An isoleucine on one of the target's helices lay at the heart of this site, with nonpolar side chains from every CDR of the starting nanobody gathered around it. The target was a DUF3263 domain-containing protein from Actinomycetota.

Target sequence: MQTKTTAVPALEQVVRWRREQLEGSGFAPALATRVAGNTDYDLHALVELVERGCPPEFAVRILAPVEEKSAA

Starting nanobody: QVQLQESGGGLVQAGGSLRLSCAASGNTLNIYFMGWYRQAPGKEREFVAGILSSGDTLYADSVKGRFTISRDNAKNTVYLQMNSLKPEDTAVYYCAVVKRRGPYSPRFDIYWGQGTQVTVSS

Predicted complex (target, then binder):
């Protein structure tokens, strides 16, 4: 098992990378930060919609994660 | 997977109206979004309007008050009523469908139509 660093720094690097991709595609910093921190968002689909001309706020609403209800 | 058939485009004078239709067929389960984009010559593609499975609608600022999106779920068809058309609305209009791969899947498939020409003359 490879464990040379804590999982927190690795997660922070992934979230930072996701934020940078979103900002590079045209997301405003606040929106990019919110979306990047929730890995249930499909980053590739978000970027595809925005690159095809979808406003980032609309892309986030279109691709919003489905809230999974607990088993009732 | 999903096939999209667009119709309703054409030539119209400024101030006129057109109604676009897009029918989805094939595997139409879990369609979450249906809508329209457009691309004018020499310009980038832009979002026009769309409707979510919830019934919520989205409109670009440039078309609010003039265009109305609606949906017939039984026919898996989305309609764009375009009123008060202007020469700057001239473009190829593309239907788009966003489909979840399953009812709880975090992954989506995006389907694009072939486009229908709308030309608004002065």
């Amino acid at each position: 098992m490879q464990t040379k660093t804590t999982a927190v720094p690795a997660l922070e690097q992934v979230v930072r990378w996701r934020r940078e991709q979103l900002e590079g595609s045209g997301f405003a910093p606040a929106l990019a930060t919110r979306v990047a921190g929730n890995t249930d968002y499909d980053l590739h689909a978000l970027v595809e919609l925005v690159e095809r001309g979808c406003p980032p706020e609309f892309a986030v609403r279109i691709l919003a994660p489905v809230e999974e209800k607990s088993a009732a | 997977q999903v096939q999209l058939q667009e119709s309703g485009g054409g030539l119209v004078q400024a101030g006129g109206s057109l109604r676009l239709s897009c029918a989805a067929s094939g595997n139409t389960l879990n369609i979450y979004f249906m809508g329209w984009y457009r691309q004018a010559p020499g310009k980038e593609r832009e979002f026009v309007a769309g409707i979510l499975s919830s019934g919520d609608t989205l409109y670009a600022d440039s078309v609010k008050g003039r265009f109305t999106i609606s949906r017939d779920n039984a026919k898996n068809t989305v309609y764009l009523q375009m009123n008060s058309l202007k020469p700057e609305d001239t473009a190829v209009y593309y239907c788009a469908v966003v489909k979840r791969r399953g009812p709880y899947s975090p992954r989506f498939d995006i389907y694009w139509g072939q486009g229908t020409q709308v030309t608004v003359s002065s």

All structures and changes in binding described here came from computation, not experiment. Residues are numbered sequentially along each chain, without an antibody numbering scheme.

That isoleucine, target I62, was met by the binder's F33 in CDR1, L52 and L58 in CDR2, and V98 in CDR3. Binder F108 lay against target L63, while the framework residues Y37, R45, F47 and W112 covered the target's R52 to F58 stretch. The starting design served as the current lead until a variant outranked it.

The first trial paired L52F in CDR2 with I110L in CDR3. Following these mutations, the binder was predicted to bind more strongly, and both were kept. Where the leucine had reached only target I62, the larger phenylalanine also covered target R61. Binder L110 met the same target residues as before, A45, E48 and L49, while binder W112 gained contact with L49. Broader nonpolar coverage may have helped, but neither mutation could be credited alone.

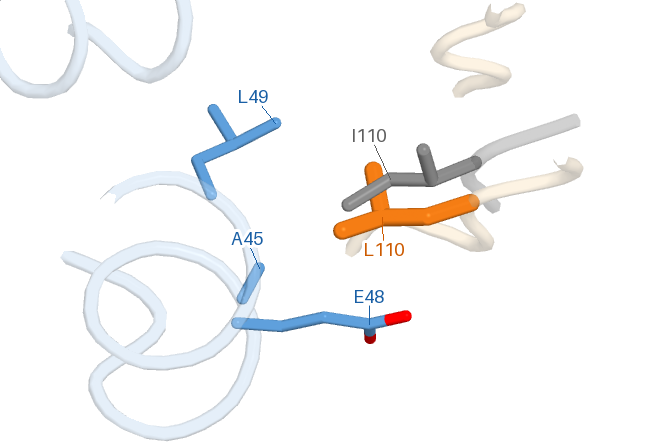
I110L beside target A45, E48 and L49, with the old side chain gray, the new one orange and the target's residues blue. Each close-up shows one of several predicted models, with close polar atoms joined by dashes; the text goes by what most predictions agree on, which may be fewer bonds.

Trial 2 introduced Y32R in CDR1. This variant was predicted to bind more avidly than the current lead, and it took over. The tyrosine had only grazed target I62, whereas the arginine hydrogen-bonded to the backbone of target R61 and I62. Carbonyls near the end of a helix often lack partners, and a long, flexible hydrogen-bond donor probably suited them.

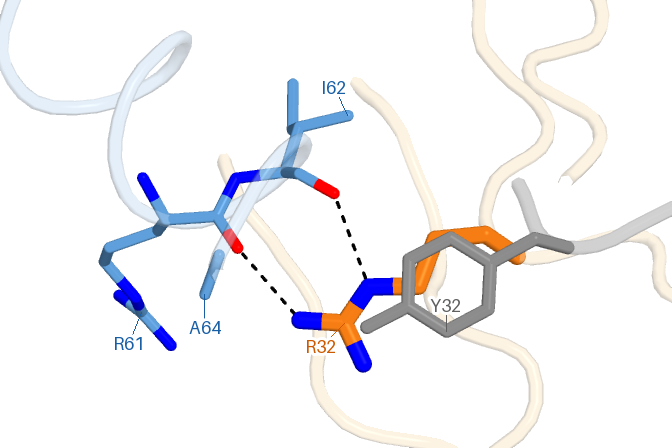
Y32R with target R61, I62 and A64.

Trial 3 combined R32S and F33W with F108P in CDR3. Incorporating them was predicted to reduce affinity, so they were dropped. The short serine lost the arginine's backbone bonds, while the tryptophan still met target I62. The proline stayed against target L63 but gave up a backbone hydrogen bond to target D42, as might be expected of a residue without an amide hydrogen. Either loss could have contributed.

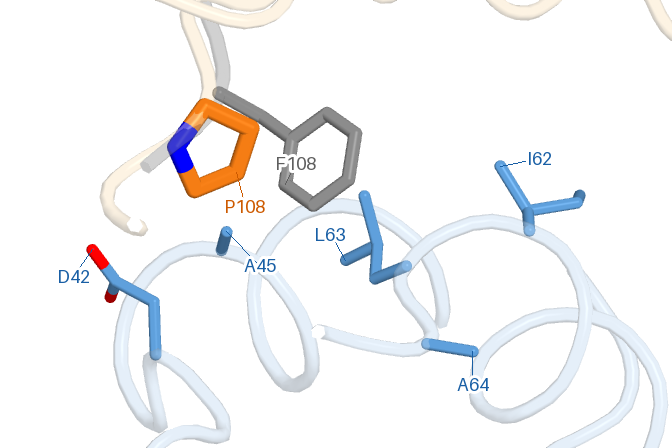
F108P among target D42, A45, I62, L63 and A64.

Trial 4 made F33K and the CDR3 mutation R100I. Following these, predicted binding was far weaker, and the pair was discarded. Binder F33 had rested on target I62, and binder R100 had bonded to the backbone of target A64 while touching V66. The variant could not be placed reliably, but a charge beside I62 and the removal of a donor were both plausible costs.

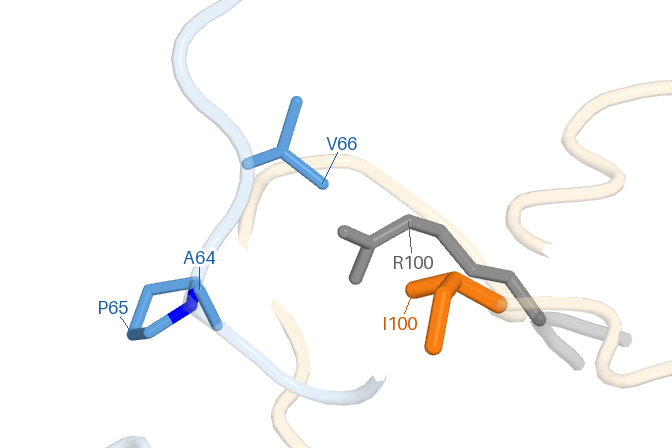
R100I near target A64, P65 and V66.

Trial 5 tested P106Y in CDR3. The variant was expected to bind about as well as the current lead, which stayed in place. The tyrosine kept the proline's contact with target D40 and added target P65. However, binder R100 lost its bond to target A64, binder R32 switched from R61 to A64, and binder Y104 left target V66. Gains and losses apparently cancelled.

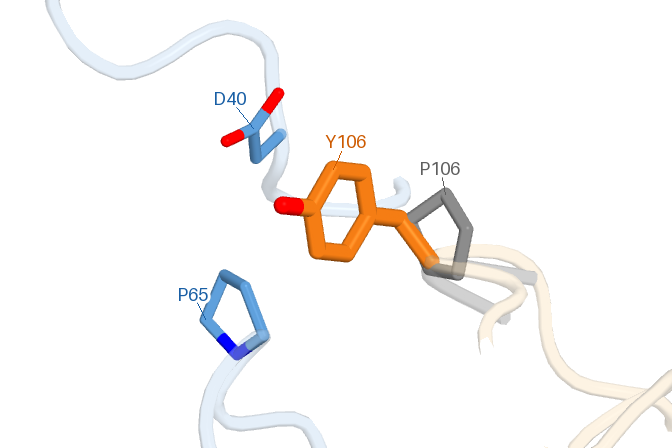
P106Y with target D40 and P65.

Trial 6 brought together F33H, L58Y and the CDR3 mutation R107A. Incorporating them was expected to lower affinity, and none was kept. The histidine met target F58 as well as I62, but the tyrosine retained only F58, losing the leucine's hold on I62. Binder position 107 skimmed target D42 either way. More polar, less complete coverage of I62 was a possible cause.

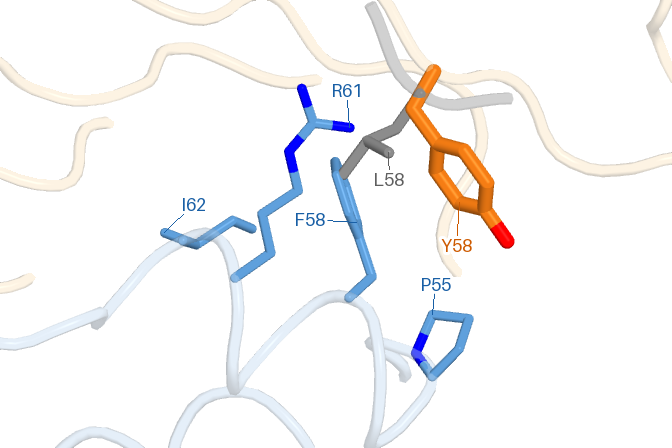
L58Y beside target P55, F58, R61 and I62.

Trial 7 combined F33L, P106L and R107I. Following these mutations, modelled binding was about as strong as before, so the current lead remained. Each new side chain inherited its predecessor's target partner: I62 for position 33, D40 for 106 and, faintly, D42 for 107. Binder R32 and R100 shifted their backbone bonds. A neutral total could still have concealed opposing effects.

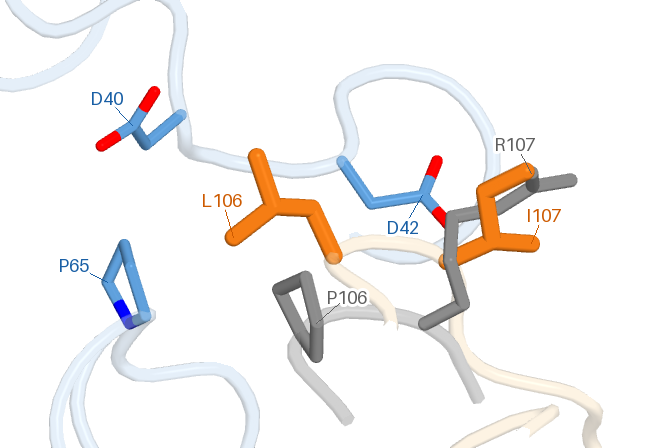
P106L and R107I near target D40, D42 and P65.

Trial 8 paired F52K with F108A. This variant was predicted to bind less avidly than the current lead and was set aside. The lysine bonded to the backbone of target R61 but abandoned I62. The alanine kept the backbone bond to target D42 but no longer reached L63. Binder R32 also lost its bonds to R61 and I62. The lysine's new bond seemed too little to repay all this.

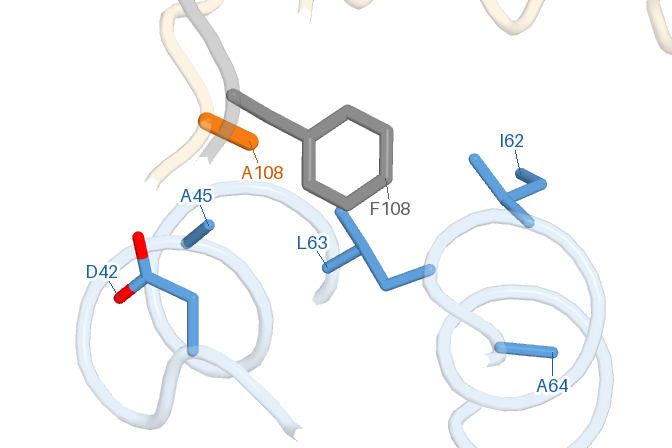
F108A among target D42, A45, I62, L63 and A64.

Trial 9 made F33V, F52E and, in CDR3, P103Y. Incorporating them was predicted to weaken binding, and they were not retained. The glutamate formed a salt bridge with target R61 but lost I62. The smaller valine still touched I62, and binder position 103 remained at the fringe of target V66. Exposed salt bridges compete with water, and this one probably could not make up for two missing aromatic rings.

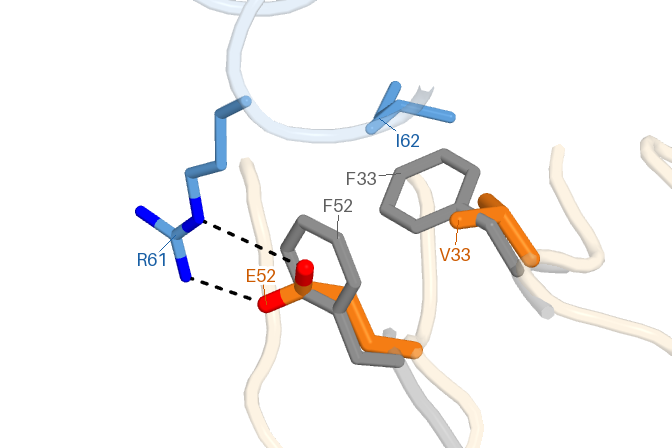
F52E and F33V with target R61 and I62.

Trial 10 joined D56V and Y59F in CDR2 with D109S in CDR3. Following these mutations, predicted binding was stronger, and the variant became the current lead. The valine reached target S70, where the aspartate had found no lasting partner. Binder position 59 still only brushed target F58, and 109 made no stable contact. Binder R32 now met target E67, and binder F52 met E68. Shedding two negative charges may have eased the approach of this glutamate-bearing tail, although no mutation was isolated.

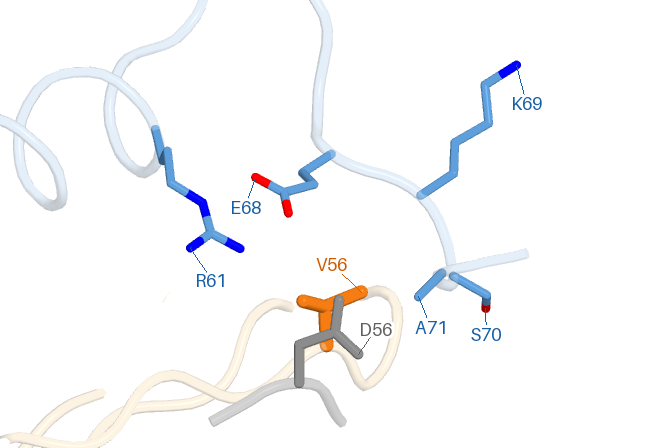
D56V near target R61, E68, K69, S70 and A71.

Trial 11 tried F52N, F59N and L110S. The variant was expected to bind far less avidly than the current lead and was dropped. Binder F52 had spanned target R61, I62 and E68, L110 had lain against target E48 and L49, and F59 had been peripheral. No dependable arrangement emerged, perhaps because small polar side chains stripped nonpolar surface from two separate patches.

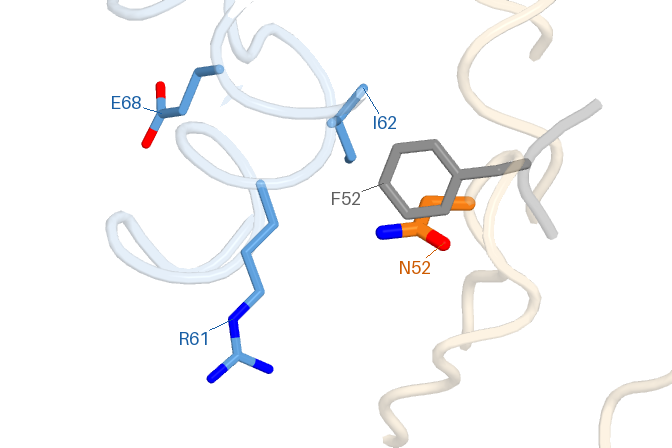
F52N beside target R61, I62 and E68.

Trial 12 made F33L by itself. Incorporating it was predicted to reduce affinity, so the phenylalanine stayed. Both side chains touched target I62, and neighbouring residues even gained contacts, so the contacts did not explain the decline. The broad ring may simply have fitted better. In trial 7, the accompanying mutations or the different background could have masked this cost.

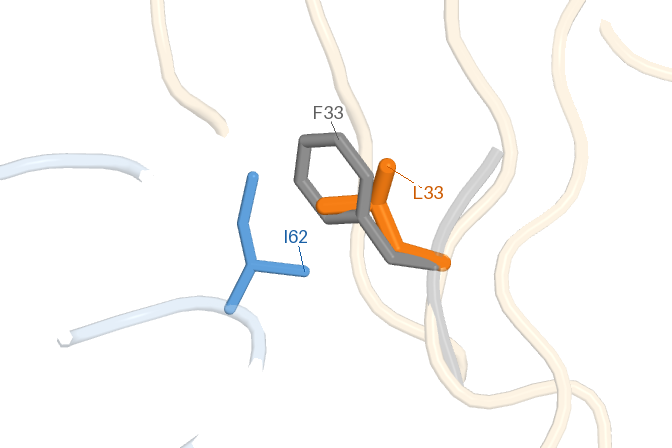
F33L against target I62.

Trial 13 paired F52Y with L58Y. Following these mutations, computed binding was far weaker, and both were rejected. Binder Y52 still met target I62 and E68 and now bonded to the backbone of R61. Binder Y58 kept target F58, reached R61 and bonded to E68, but it let go of I62, as in trial 6. Binder S54 lost its bond to the E68 backbone. The added hydrogen bonds may have come at the expense of a close fit around I62.

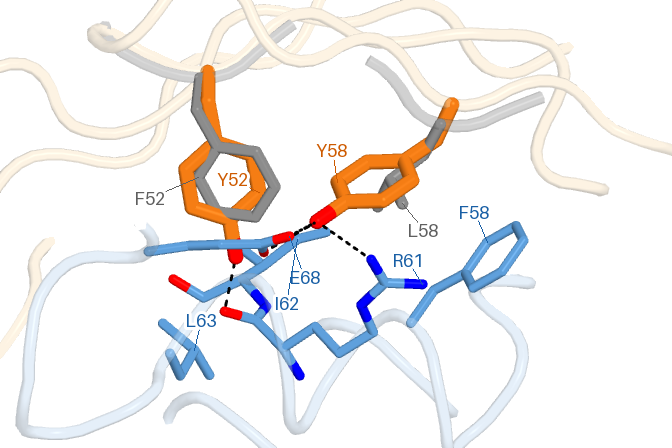
F52Y and L58Y among target F58, R61, I62, L63 and E68.

Trial 14 combined the reversion R32Y with F33R. This variant was predicted to bind much less avidly than the current lead, which was retained. Binder R32 had been bonding to the backbone of target I62 and A64 and forming a salt bridge with E67, while F33 covered I62. The new binding geometry was uncertain. An arginine one position along presumably could not do the same job, and it put a charge where the ring had been.

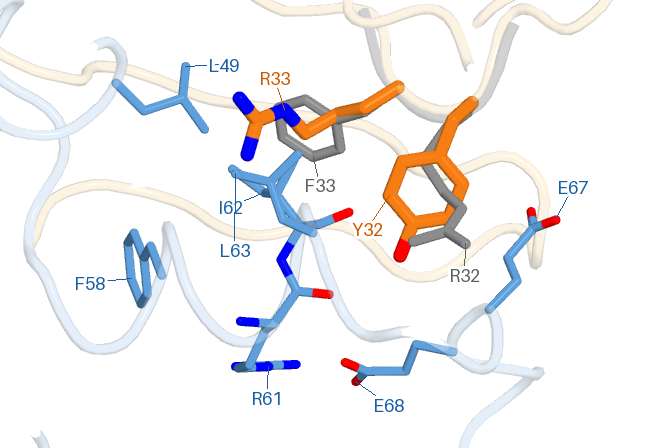
R32Y and F33R laid onto the earlier design's pose, with target L49, F58, R61, I62, L63, E67 and E68.

Trial 15 made S53N and L58G in CDR2, with V98L and R100K in CDR3. Incorporating them was predicted to cut affinity sharply, and all were discarded. Binder S53 had bonded to target E67 and R100 to the backbone of target P65, while L58 and V98 both met I62. With no trustworthy model, the cause stayed open, though glycine removed an entire side chain from target F58 and I62.

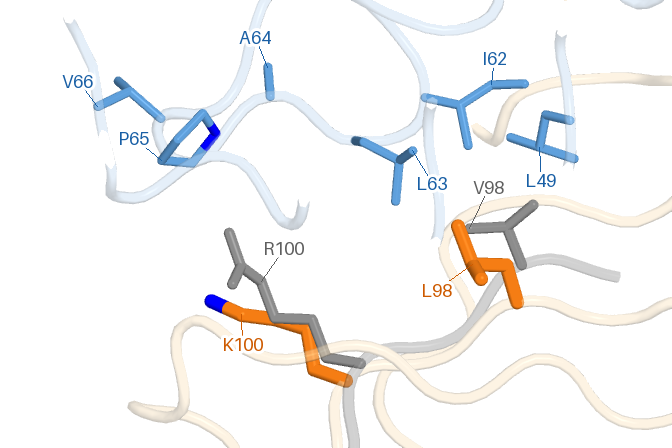
V98L and R100K near target L49, I62, L63, A64, P65 and V66.

Trial 16 introduced F33R, F52E, V56L and R100W. Following these mutations, predicted binding was much weaker, leaving the current lead unchanged. Both phenylalanines on target I62 had been exchanged for charges, and the residues meeting target S70 and P65 were altered too. The variant had no convincing placement. Charge around I62 was a likely contributor, consistent with trials 4, 8, 9 and 14.

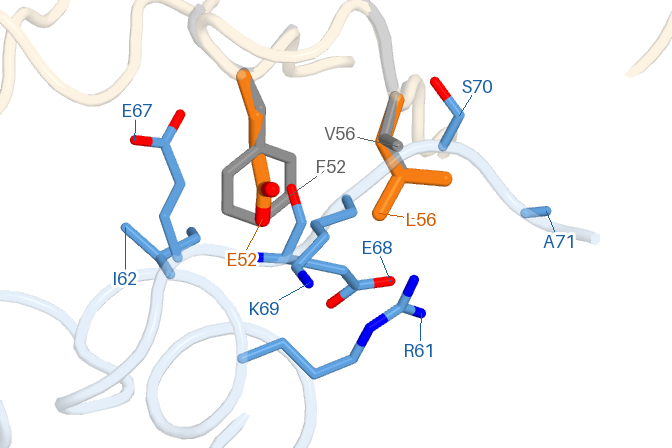
F52E and V56L laid onto the earlier design's pose, with target R61, I62 and E67 through A71.

Trial 17 combined L29D in CDR1, S54V in CDR2, and Y104P and P106Y in CDR3. This variant was expected to bind more avidly than the current lead and replaced it. The valine traded the serine's bond to the target E68 backbone for contact with K69. Binder Y106 lay along target P65 and V66 and bonded to E67, where the proline had only skimmed D40 and D42. Binder R32 gained a bond to the V66 backbone and a salt bridge with E68. Positions 29 and 104 had no persistent contact before or after. P106Y had been neutral in trial 5, so any benefit from it probably depended on the surrounding mutations.

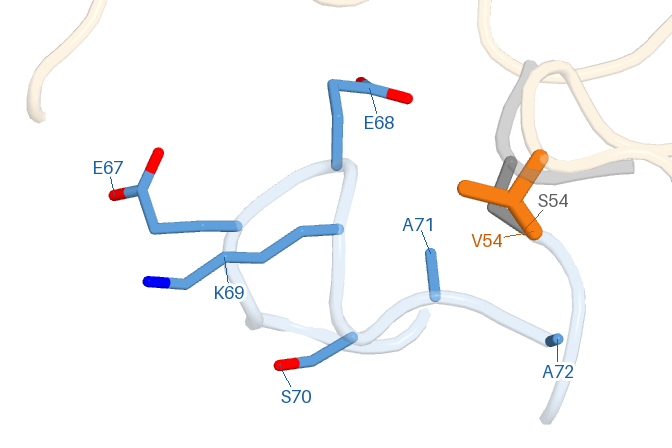
S54V beside the target's E67 to A72 segment.

Trial 18 paired V56I with L110N. Incorporating them was expected to reduce affinity, and neither was kept. The isoleucine met target E68 and S70, whereas the valine had by now settled on A72. The asparagine still touched target E48 and L49 and added a bond to E48. Binder R32 and S53, however, lost their polar links to E68. Either that disturbance or a polar amide beside L49 could have been responsible.

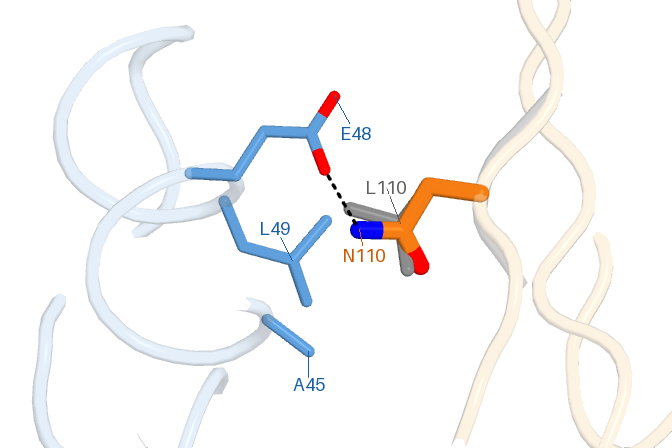
L110N with target A45, E48 and L49.

Trial 19 made N30T in CDR1 together with L58S. Following these mutations, modelled binding was far weaker, and they were dropped. Binder N30 had only grazed target E68, while L58 had bridged target F58 and I62. The variant's position could not be established, but losing the leucine was the likelier cause, since a small hydroxyl side chain offers little to two hydrophobic partners.

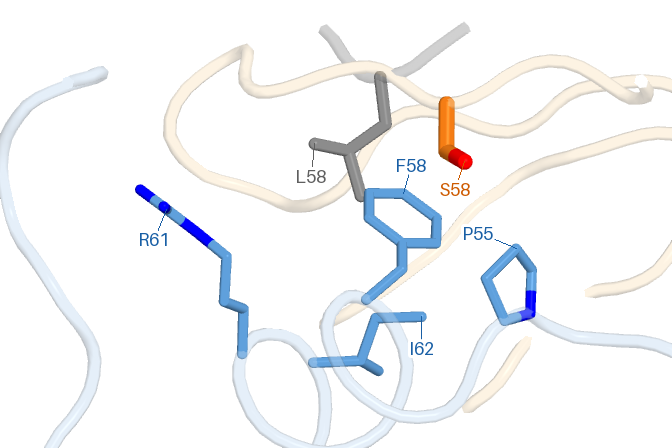
L58S near target P55, F58, R61 and I62.

The best design overall came from trial 17 and carried L29D, Y32R, L52F, S54V, D56V, Y59F, Y104P, P106Y, D109S and I110L. It was predicted to bind far more strongly than the starting nanobody, with a confidently modelled interface.

Final nanobody: QVQLQESGGGLVQAGGSLRLSCAASGNTDNIRFMGWYRQAPGKEREFVAGIFSVGVTLFADSVKGRFTISRDNAKNTVYLQMNSLKPEDTAVYYCAVVKRRGPPSYRFSLYWGQGTQVTVSS

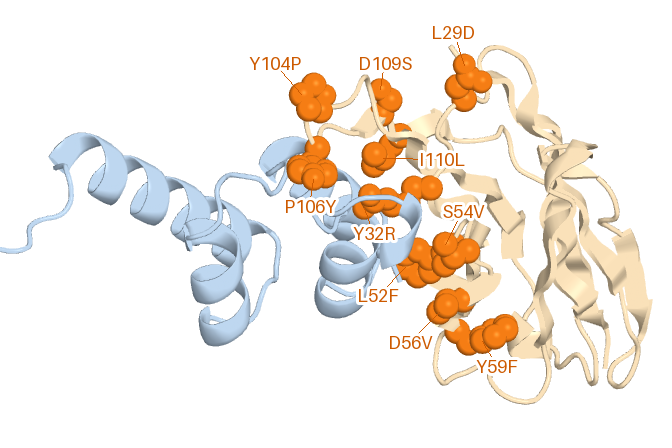
The whole final complex, with the target pale blue, the binder pale orange and side chains that differ from the start as orange spheres.

For this target, the predictions favored a nonpolar collar around I62, built from binder F33, F52, L58 and V98. Beside it they favored arginine at binder position 32, which reached the backbone of target I62, A64 and V66 and the charge of E68. Y32R was the only mutation shown to help on its own. Binder F108 and L110 supplied hydrophobic cover for target L63 and L49, while the untested framework contacts held the R52 to F58 stretch.

Along the target's tail, the favored design used valines at binder positions 54 and 56, with S53, R100 and Y106 as polar partners for target E67 and E68, though their separate contributions remained uncertain. The predictions argued against charges at binder positions 33 and 52, a smaller side chain at 33, tyrosine or very small residues at 58, and polar replacements at 110, mostly on evidence from combined mutations. Above all, they favored keeping target I62 closely covered over trading that cover for a new hydrogen bond or salt bridge.